# Side-chain preferences of a nanobody against an antibiotic biosynthesis monooxygenase

A lysine projecting from a helix marks the site studied here on the antibiotic biosynthesis monooxygenase from Hyphomicrobiales. Beyond it lie further helical surface and the edge of a strand. The binders form a ranked series of nanobody (VHH) variants. All structures and binding outcomes described are computed, and none is measured.

Target sequence: MIVSLIATLMAHPETREELFRLLVDQVGPTRAEHGCIDYNLHIDASDPCVFVFYENWESQADLDAHMKMPHLEPLLSQIDRLLAKPIEMWRLQPAELAATG

Starting nanobody: EVQLVESGGGVVQPGGSLRLSCAASGFTSSLDWMYWYRQAAGIERELIASISDDGVINYADSVKGRFTISRDNSENTMYLQMNSLRAEDTGLYYCVKLYLGPVSPGRDFVKTHWGQGTLVTVSS

The two are predicted to dock like this:
Amino acid sequence: MIVSLIATLMAHPETREELFRLLVDQVGPTRAEHGCIDYNLHIDASDPCVFVFYENWESQADLDAHMKMPHLEPLLSQIDRLLAKPIEMWRLQPAELAATG
Amino acid sequence: EVQLVESGGGVVQPGGSLRLSCAASGFTSSLDWMYWYRQAAGIERELIASISDDGVINYADSVKGRFTISRDNSENTMYLQMNSLRAEDTGLYYCVKLYLGPVSPGRDFVKTHWGQGTLVTVSS
């Protein structure tokens, strides 16, 4: 079952550039992970401190393995300093599947 | 309520050993990294070791070969075996757990919880 989610990250103004670099550096390695379908980084059009990933994974197990990958450690070990708020994760389902079920 | 309770700190001579423990309770998250940080006076907190629930381990270069992180998932406990201790290892050692804090169905925050710390003093 495909797992779809949005992950939102908000930097402090003083940590914004450092966070952005770390997030950009995750894109390539994450896209190479087993089961990664989409891993797309966005910047909020109105707030340059807000970043959003749109992600699709082939399974929950693939997403769980992603969250444990060593390349995420530089980000995850520093989130208290880098972020103004906890990372928010929204699980999504395709609306057409909900309508047909 | 989530809790992390560290124990095992104390005073030890250089070259000595200590074993720290961190008991975790109240966590229901599948996101499951645990960390040891230390903080010496006047210095920012330093990540020294990390471990995932399926045993992926990382160490800072400063402790590699001397410290061993482990966990017992059945007891929800993480350990840090510290050998060959040096004066520069003196500091407050924090247990930290990364977890999902549910907000509502389908929405979670990725959060950290920090223990109160246990003091390690290495002195002659």

Numbering is sequential along each chain and follows no antibody scheme. Initially, binder D53 and D54 in CDR2 form salt bridges with that lysine, K68, while CDR3 pairs with the backbone of target I87, M89 and R91. Each step mutates the baseline, meaning the best design so far, and is judged against it.

## 1. L98W

Against the target, the L98W variant is predicted to perform far worse than the baseline. Binder L98 in CDR3 rests against target L76 and I79, whereas the mutant cannot be placed reliably. The indole is probably too large for this hydrophobic patch, and leucine stays.

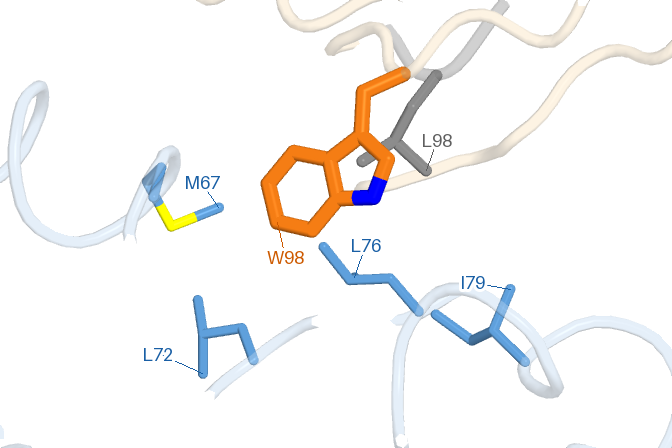
L98W is shown beside target M67, L72, L76 and I79, with the old side chain gray, the new one orange and target residues blue. Only one of the repeated predictions is pictured each time, with dashes for its possible hydrogen bonds; the text follows the consensus of the predictions, so the two can differ.

## 2. G106E/F109H

On this prediction, G106E/F109H would leave binding about the same, so neither mutation is kept. Binder E106 retains the backbone hydrogen bond with target R91 and also leans against that residue. H109 covers target P86 and E88 as phenylalanine does, while binder S50 loses its hydrogen bond to target E73.

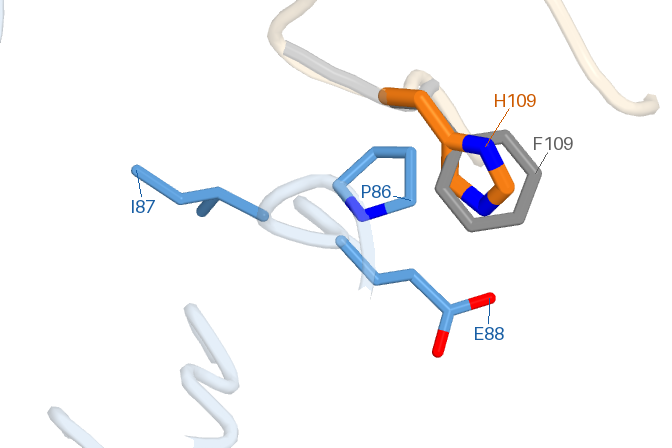
F109H is shown with target P86, I87 and E88.

## 3. S30M/R107L

S30M/R107L on the binder sends predicted binding far below the baseline, which stands. Before mutation, S30 in CDR1 only grazes target D64, while R107 in CDR3 forms a salt bridge with target E88 and lies against W90. The variant has no dependable modelled complex, so contacts cannot assign the loss to either mutation.

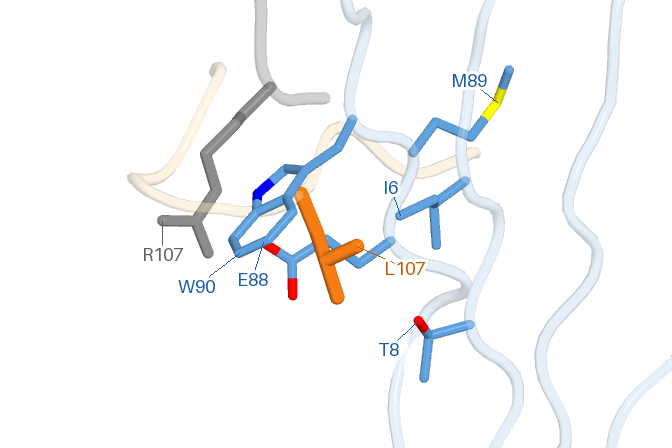
R107L is laid onto the earlier design's pose, near target I6, T8, E88, M89 and W90.

## 4. N58D/D108N

The N58D/D108N variant is expected to fare far worse against the target and is dropped. In the baseline, binder N58 touches target E73, and binder D108 pairs with the backbone of target M89. The mutant's placement is uncertain. Repulsion between D58 and E73 is plausible, although the charge removed at 108 may also matter.

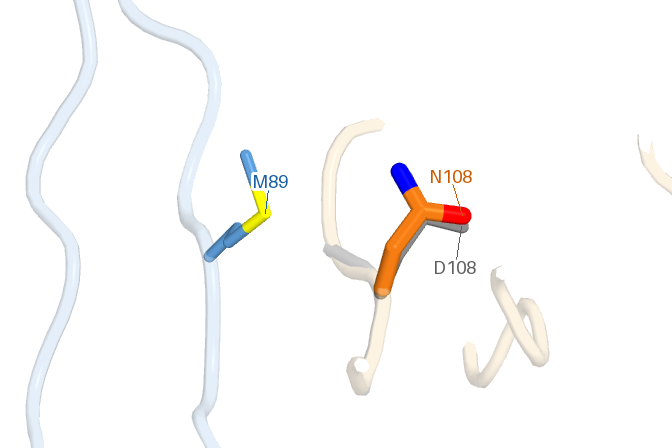
D108N is shown with target M89.

## 5. S52N/G106N

On this prediction, S52N/G106N would strengthen binding, and the variant becomes the baseline. Where binder S52 scarcely reaches target K68, N52 hydrogen-bonds to its backbone. N106 keeps the backbone bond with target R91 and adds packing there, and binder W33 gains contact with target L76. The longer side chains may fill gaps at both locations, but their contributions are not separated.

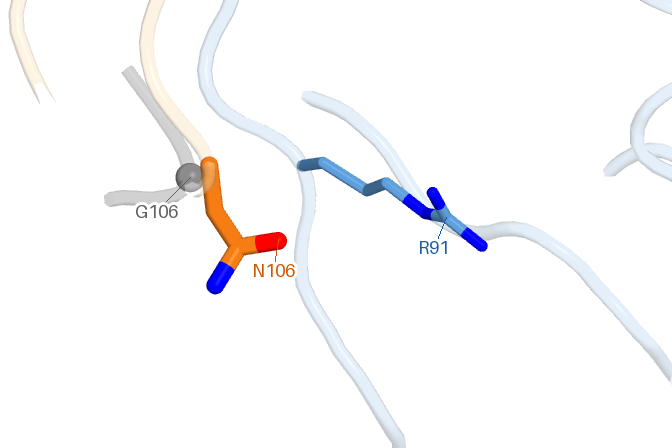
G106N is shown with target R91.

## 6. V56R/R107F

With V56R/R107F on the binder, predicted binding falls steeply, and the pair is discarded. The baseline sets V56 against target P70 and R107 against target E88 and W90. No reliable arrangement emerges for the variant, and this step alone cannot show which mutation is responsible.

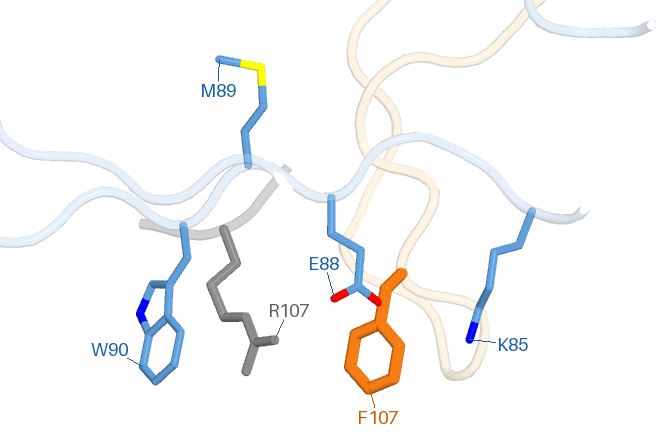
R107F is laid onto the earlier design's pose, near target K85, E88, M89 and W90.

## 7. V56Y

Against the target, V56Y is predicted to outperform the baseline, and it is carried forward. Tyrosine keeps valine's contact with target P70 and extends to E73, which binder S50 now also presses against. This single mutation earns the credit, probably because a flat ring suits proline and covers more helical surface.

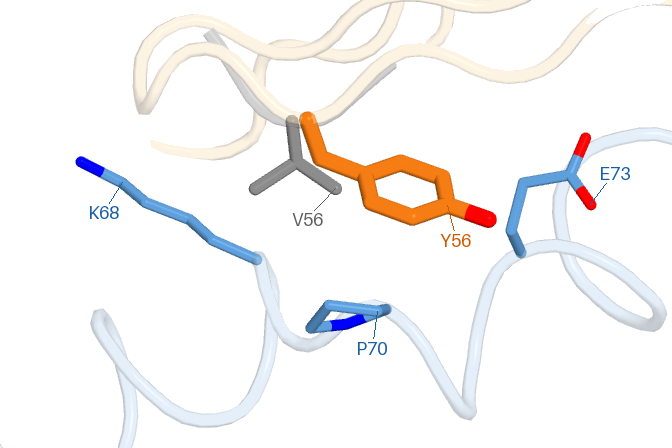
V56Y is shown with target K68, P70 and E73.

## 8. R107K/F109V

As modelled, R107K/F109V would make little difference to binding, and the baseline holds. K107 stays against target W90 but lacks the salt bridge to E88. V109 retains target P86 and E88 and adds I87, while binder V110 loses its packing with target M89. The salt bridge thus appears dispensable in this combination.

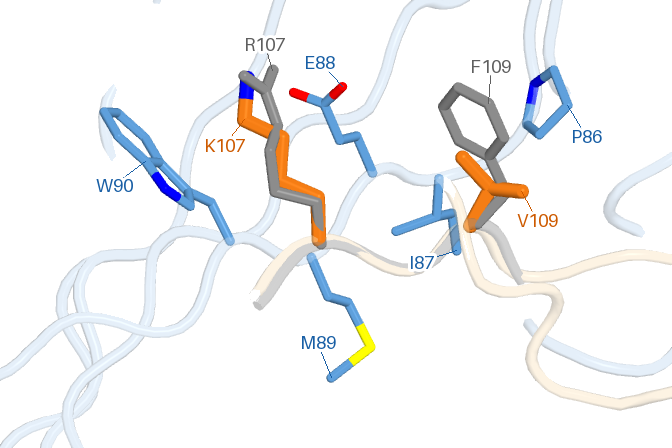
R107K/F109V is shown along target P86, I87, E88, M89 and W90.

## 9. D53Y/N106E

D53Y/N106E on the binder lowers predicted binding and is not retained. Y53 gives up the salt bridge to target K68 and hardly meets it, whereas E106 preserves asparagine's contacts with target R91. The lost charge pair is a likely cause, though binder P105 and D108 also lose their bonds to R91, and binder V110 slips from target M89.

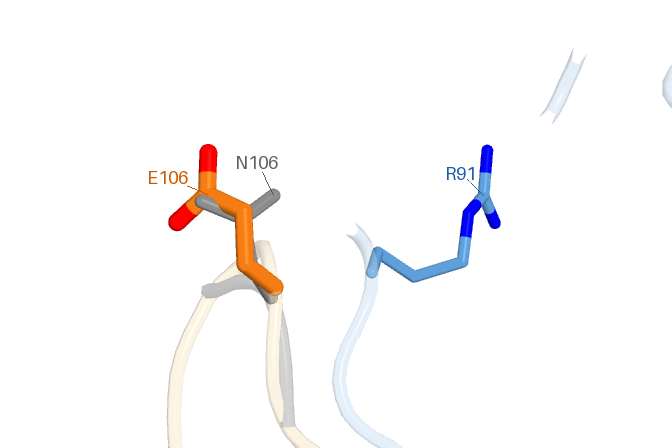
N106E is shown with target R91.

## 10. W33R/D108Q

The W33R/D108Q variant is computed to perform far worse than the baseline and is set aside. Binder W33 in CDR1 hydrogen-bonds to the backbone of target M67 and lies across K68, E73 and L76. Arginine adds bonds to the target backbone at K68 and M69 and a salt bridge with E73, but binder S50 loses its hold on E73. Q108 keeps its backbone pairing but forfeits the salt bridge with target R91. The added polar bonds may not repay the cost of burying a charge, though neither mutation is isolated here.

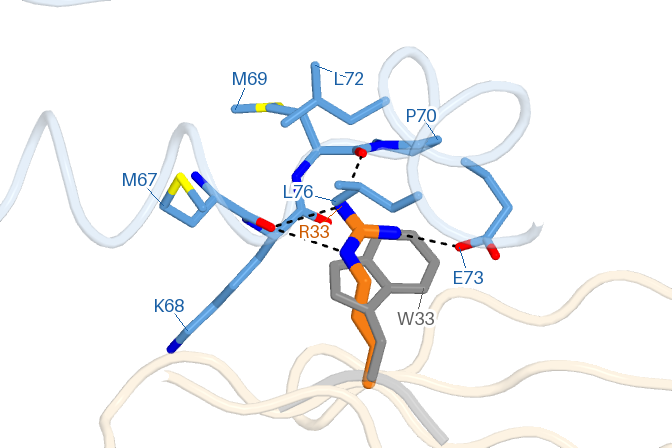
W33R is shown among target M67, K68, M69, P70, L72, E73 and L76.

## 11. Y35K/D53E

On this prediction, Y35K/D53E would make binding much weaker, so the baseline remains. K35 keeps the hydrogen bond to the backbone of target L76 but loses tyrosine's contact with S77. E53 still pairs with target K68, while binder D54 no longer does. Either the missing ring or the disturbed acidic pair could account for the decline.

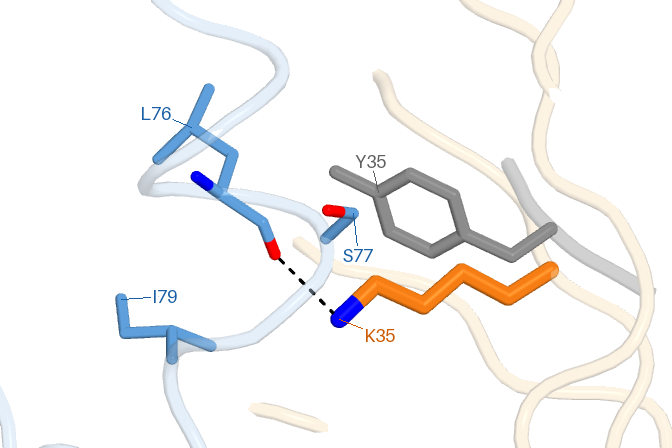
Y35K is shown with target L76, S77 and I79.

## 12. Y56V/L98V

Placing Y56V/L98V on the binder reduces predicted binding, and both mutations are dropped. V56 reaches target P70 but no longer E73, and V98 reaches target I79 but no longer L76. Binder Y35 and S50 also lose hydrogen bonds. Reversing step 7 probably explains at least part of the loss, leaving the cost of L98V uncertain.

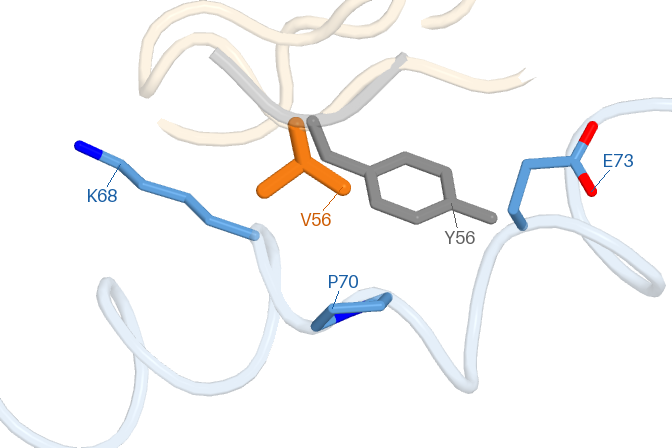
Y56V is shown with target K68, P70 and E73.

## 13. G101A/R107F

Against the target, G101A/R107F is predicted to do better than the baseline and replaces it. F107 trades the salt bridge with target E88 for packing against that residue and remains beside W90, a suitable neighbor for an aromatic ring. Binder K111 and W114 gain packing with target P86 and D80, respectively. Position 101 makes no lasting target contact before or after, although alanine might stiffen the loop, so the credit cannot be divided. The result suggests that the loss in step 6 stems from V56R, or that F107 depends on A101.

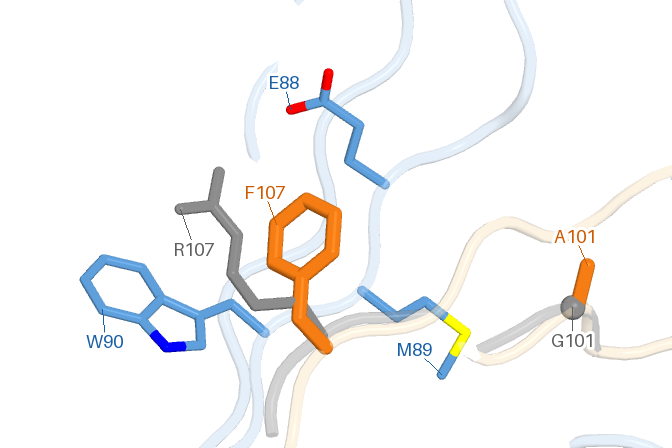
G101A/R107F is shown with target E88, M89 and W90.

## 14. D54Q/N106E

By this calculation, D54Q/N106E would leave binding essentially unchanged, and it is not adopted. Q54 touches target K68 without a salt bridge, and E106 keeps only its backbone bond with target R91. Binder S30 gains a backbone hydrogen bond to K68, and binder W33 meets target M69. These additions, with binder D53 still present, may offset the losses.

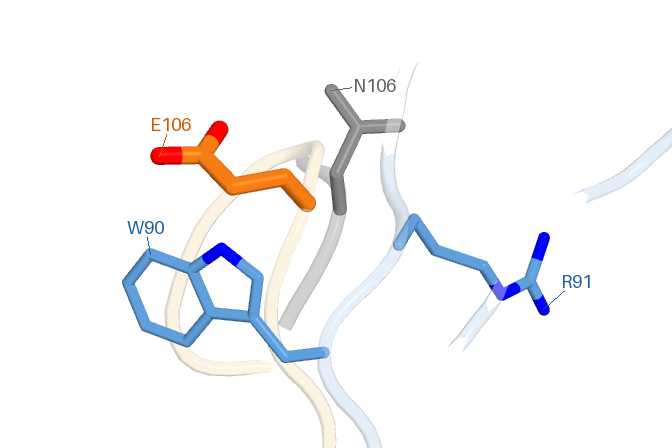
N106E is shown with target W90 and R91.

## 15. D108Q/V110L

D108Q/V110L on the binder leaves predicted binding level with the baseline, which is kept. Both positions preserve their backbone pairing. Q108 loses the salt bridge with target R91, while L110 adds target M67 to its contacts with I87 and M89. Tolerance of D108Q here points to W33R as the likelier liability in step 10.

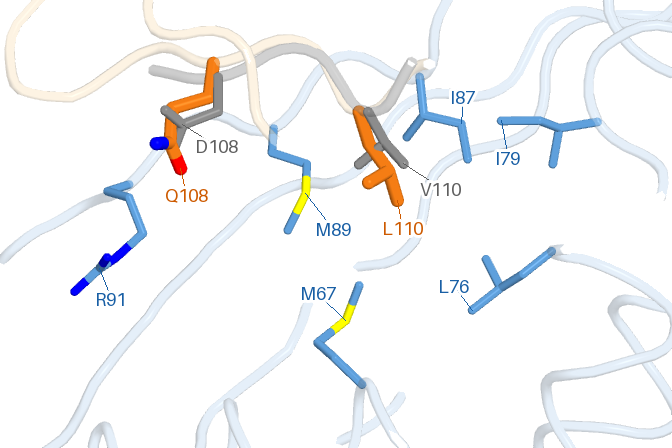
D108Q/V110L is shown with target M67, L76, I79, I87, M89 and R91.

## 16. N58R

The N58R variant is expected to perform on par with the baseline and is not carried forward. Asparagine by now only brushes target E73, whereas arginine lies against it and forms a salt bridge. Desolvating and ordering the long side chain may cancel the benefit.

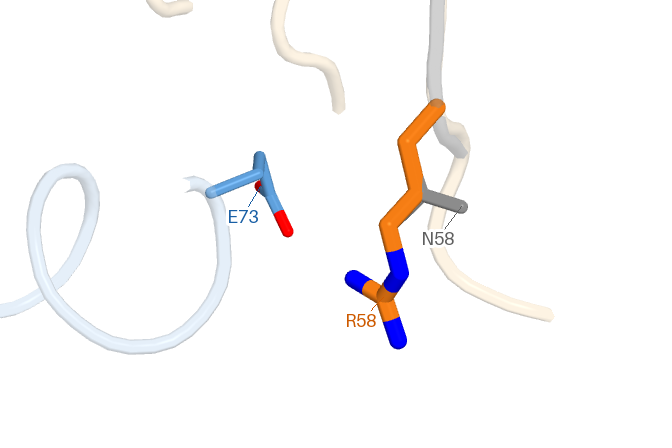
N58R is shown with target E73.

## 17. T112R

On this prediction, T112R would weaken binding, so threonine stays. Binder T112 sits against target I79 and D80 and hydrogen-bonds to D80. Arginine forms a salt bridge with D80 and reaches the backbone of target S77, but binder Y35 loses its bonds to the backbone of target L76 and S77, and framework L47 loses contact with S77. The new side chain appears to displace interactions worth more than its own.

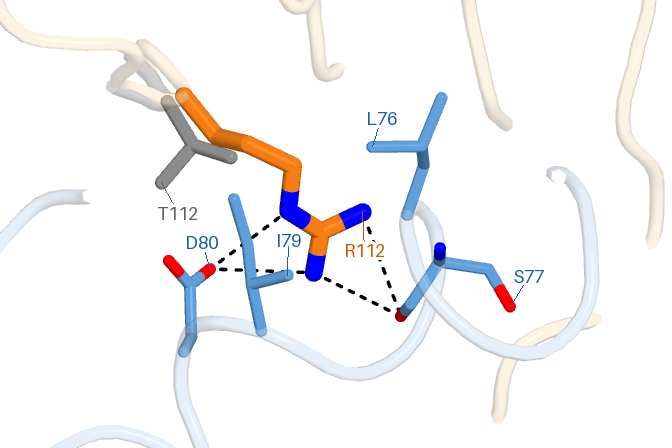
T112R is shown with target L76, S77, I79 and D80.

## The best design and what the target favors

The best design is that of step 13. It carries S52N/V56Y/G101A/G106N/R107F, has a confidently modelled interface and is predicted to bind far better than the start.

Final nanobody: EVQLVESGGGVVQPGGSLRLSCAASGFTSSLDWMYWYRQAAGIERELIASINDDGYINYADSVKGRFTISRDNSENTMYLQMNSLRAEDTGLYYCVKLYLAPVSPNFDFVKTHWGQGTLVTVSS

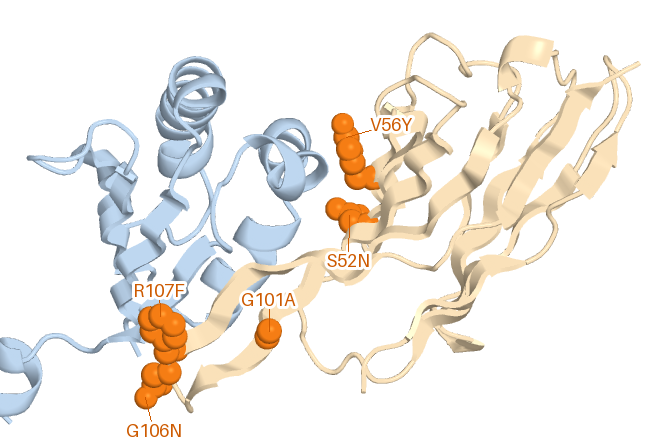
The whole final complex is shown with the target pale blue, the binder pale orange and side chains that differ from the start as orange spheres.

Along the target's helical surface, the predictions favor aromatic coverage supported by short polar side chains. The clearest case is binder Y56 over target P70 and E73. Paired mutations also support keeping binder W33 and Y35, with N52 and an acidic D53 facing target K68, while the charge at binder 54 seems less essential. Leucine at binder 98 suits target L76 and I79, and a compact threonine at 112 suits target D80.

Along the target's strand, the predictions favor preserving the backbone pairing of binder 106, 108 and 110 with target R91, M89 and I87. Side chains there tolerate some variation, and the best combination includes binder N106, A101 and an aromatic F107 beside target W90.

The predictions disfavor tryptophan at binder 98 and arginine at 112. Less certainly, because these mutations come in pairs, they disfavor positive charges at 33, 35 and 56 and an acid at 58. An added salt bridge brings no predicted gain in this series, so any new contact should be weighed against the existing ones it disturbs.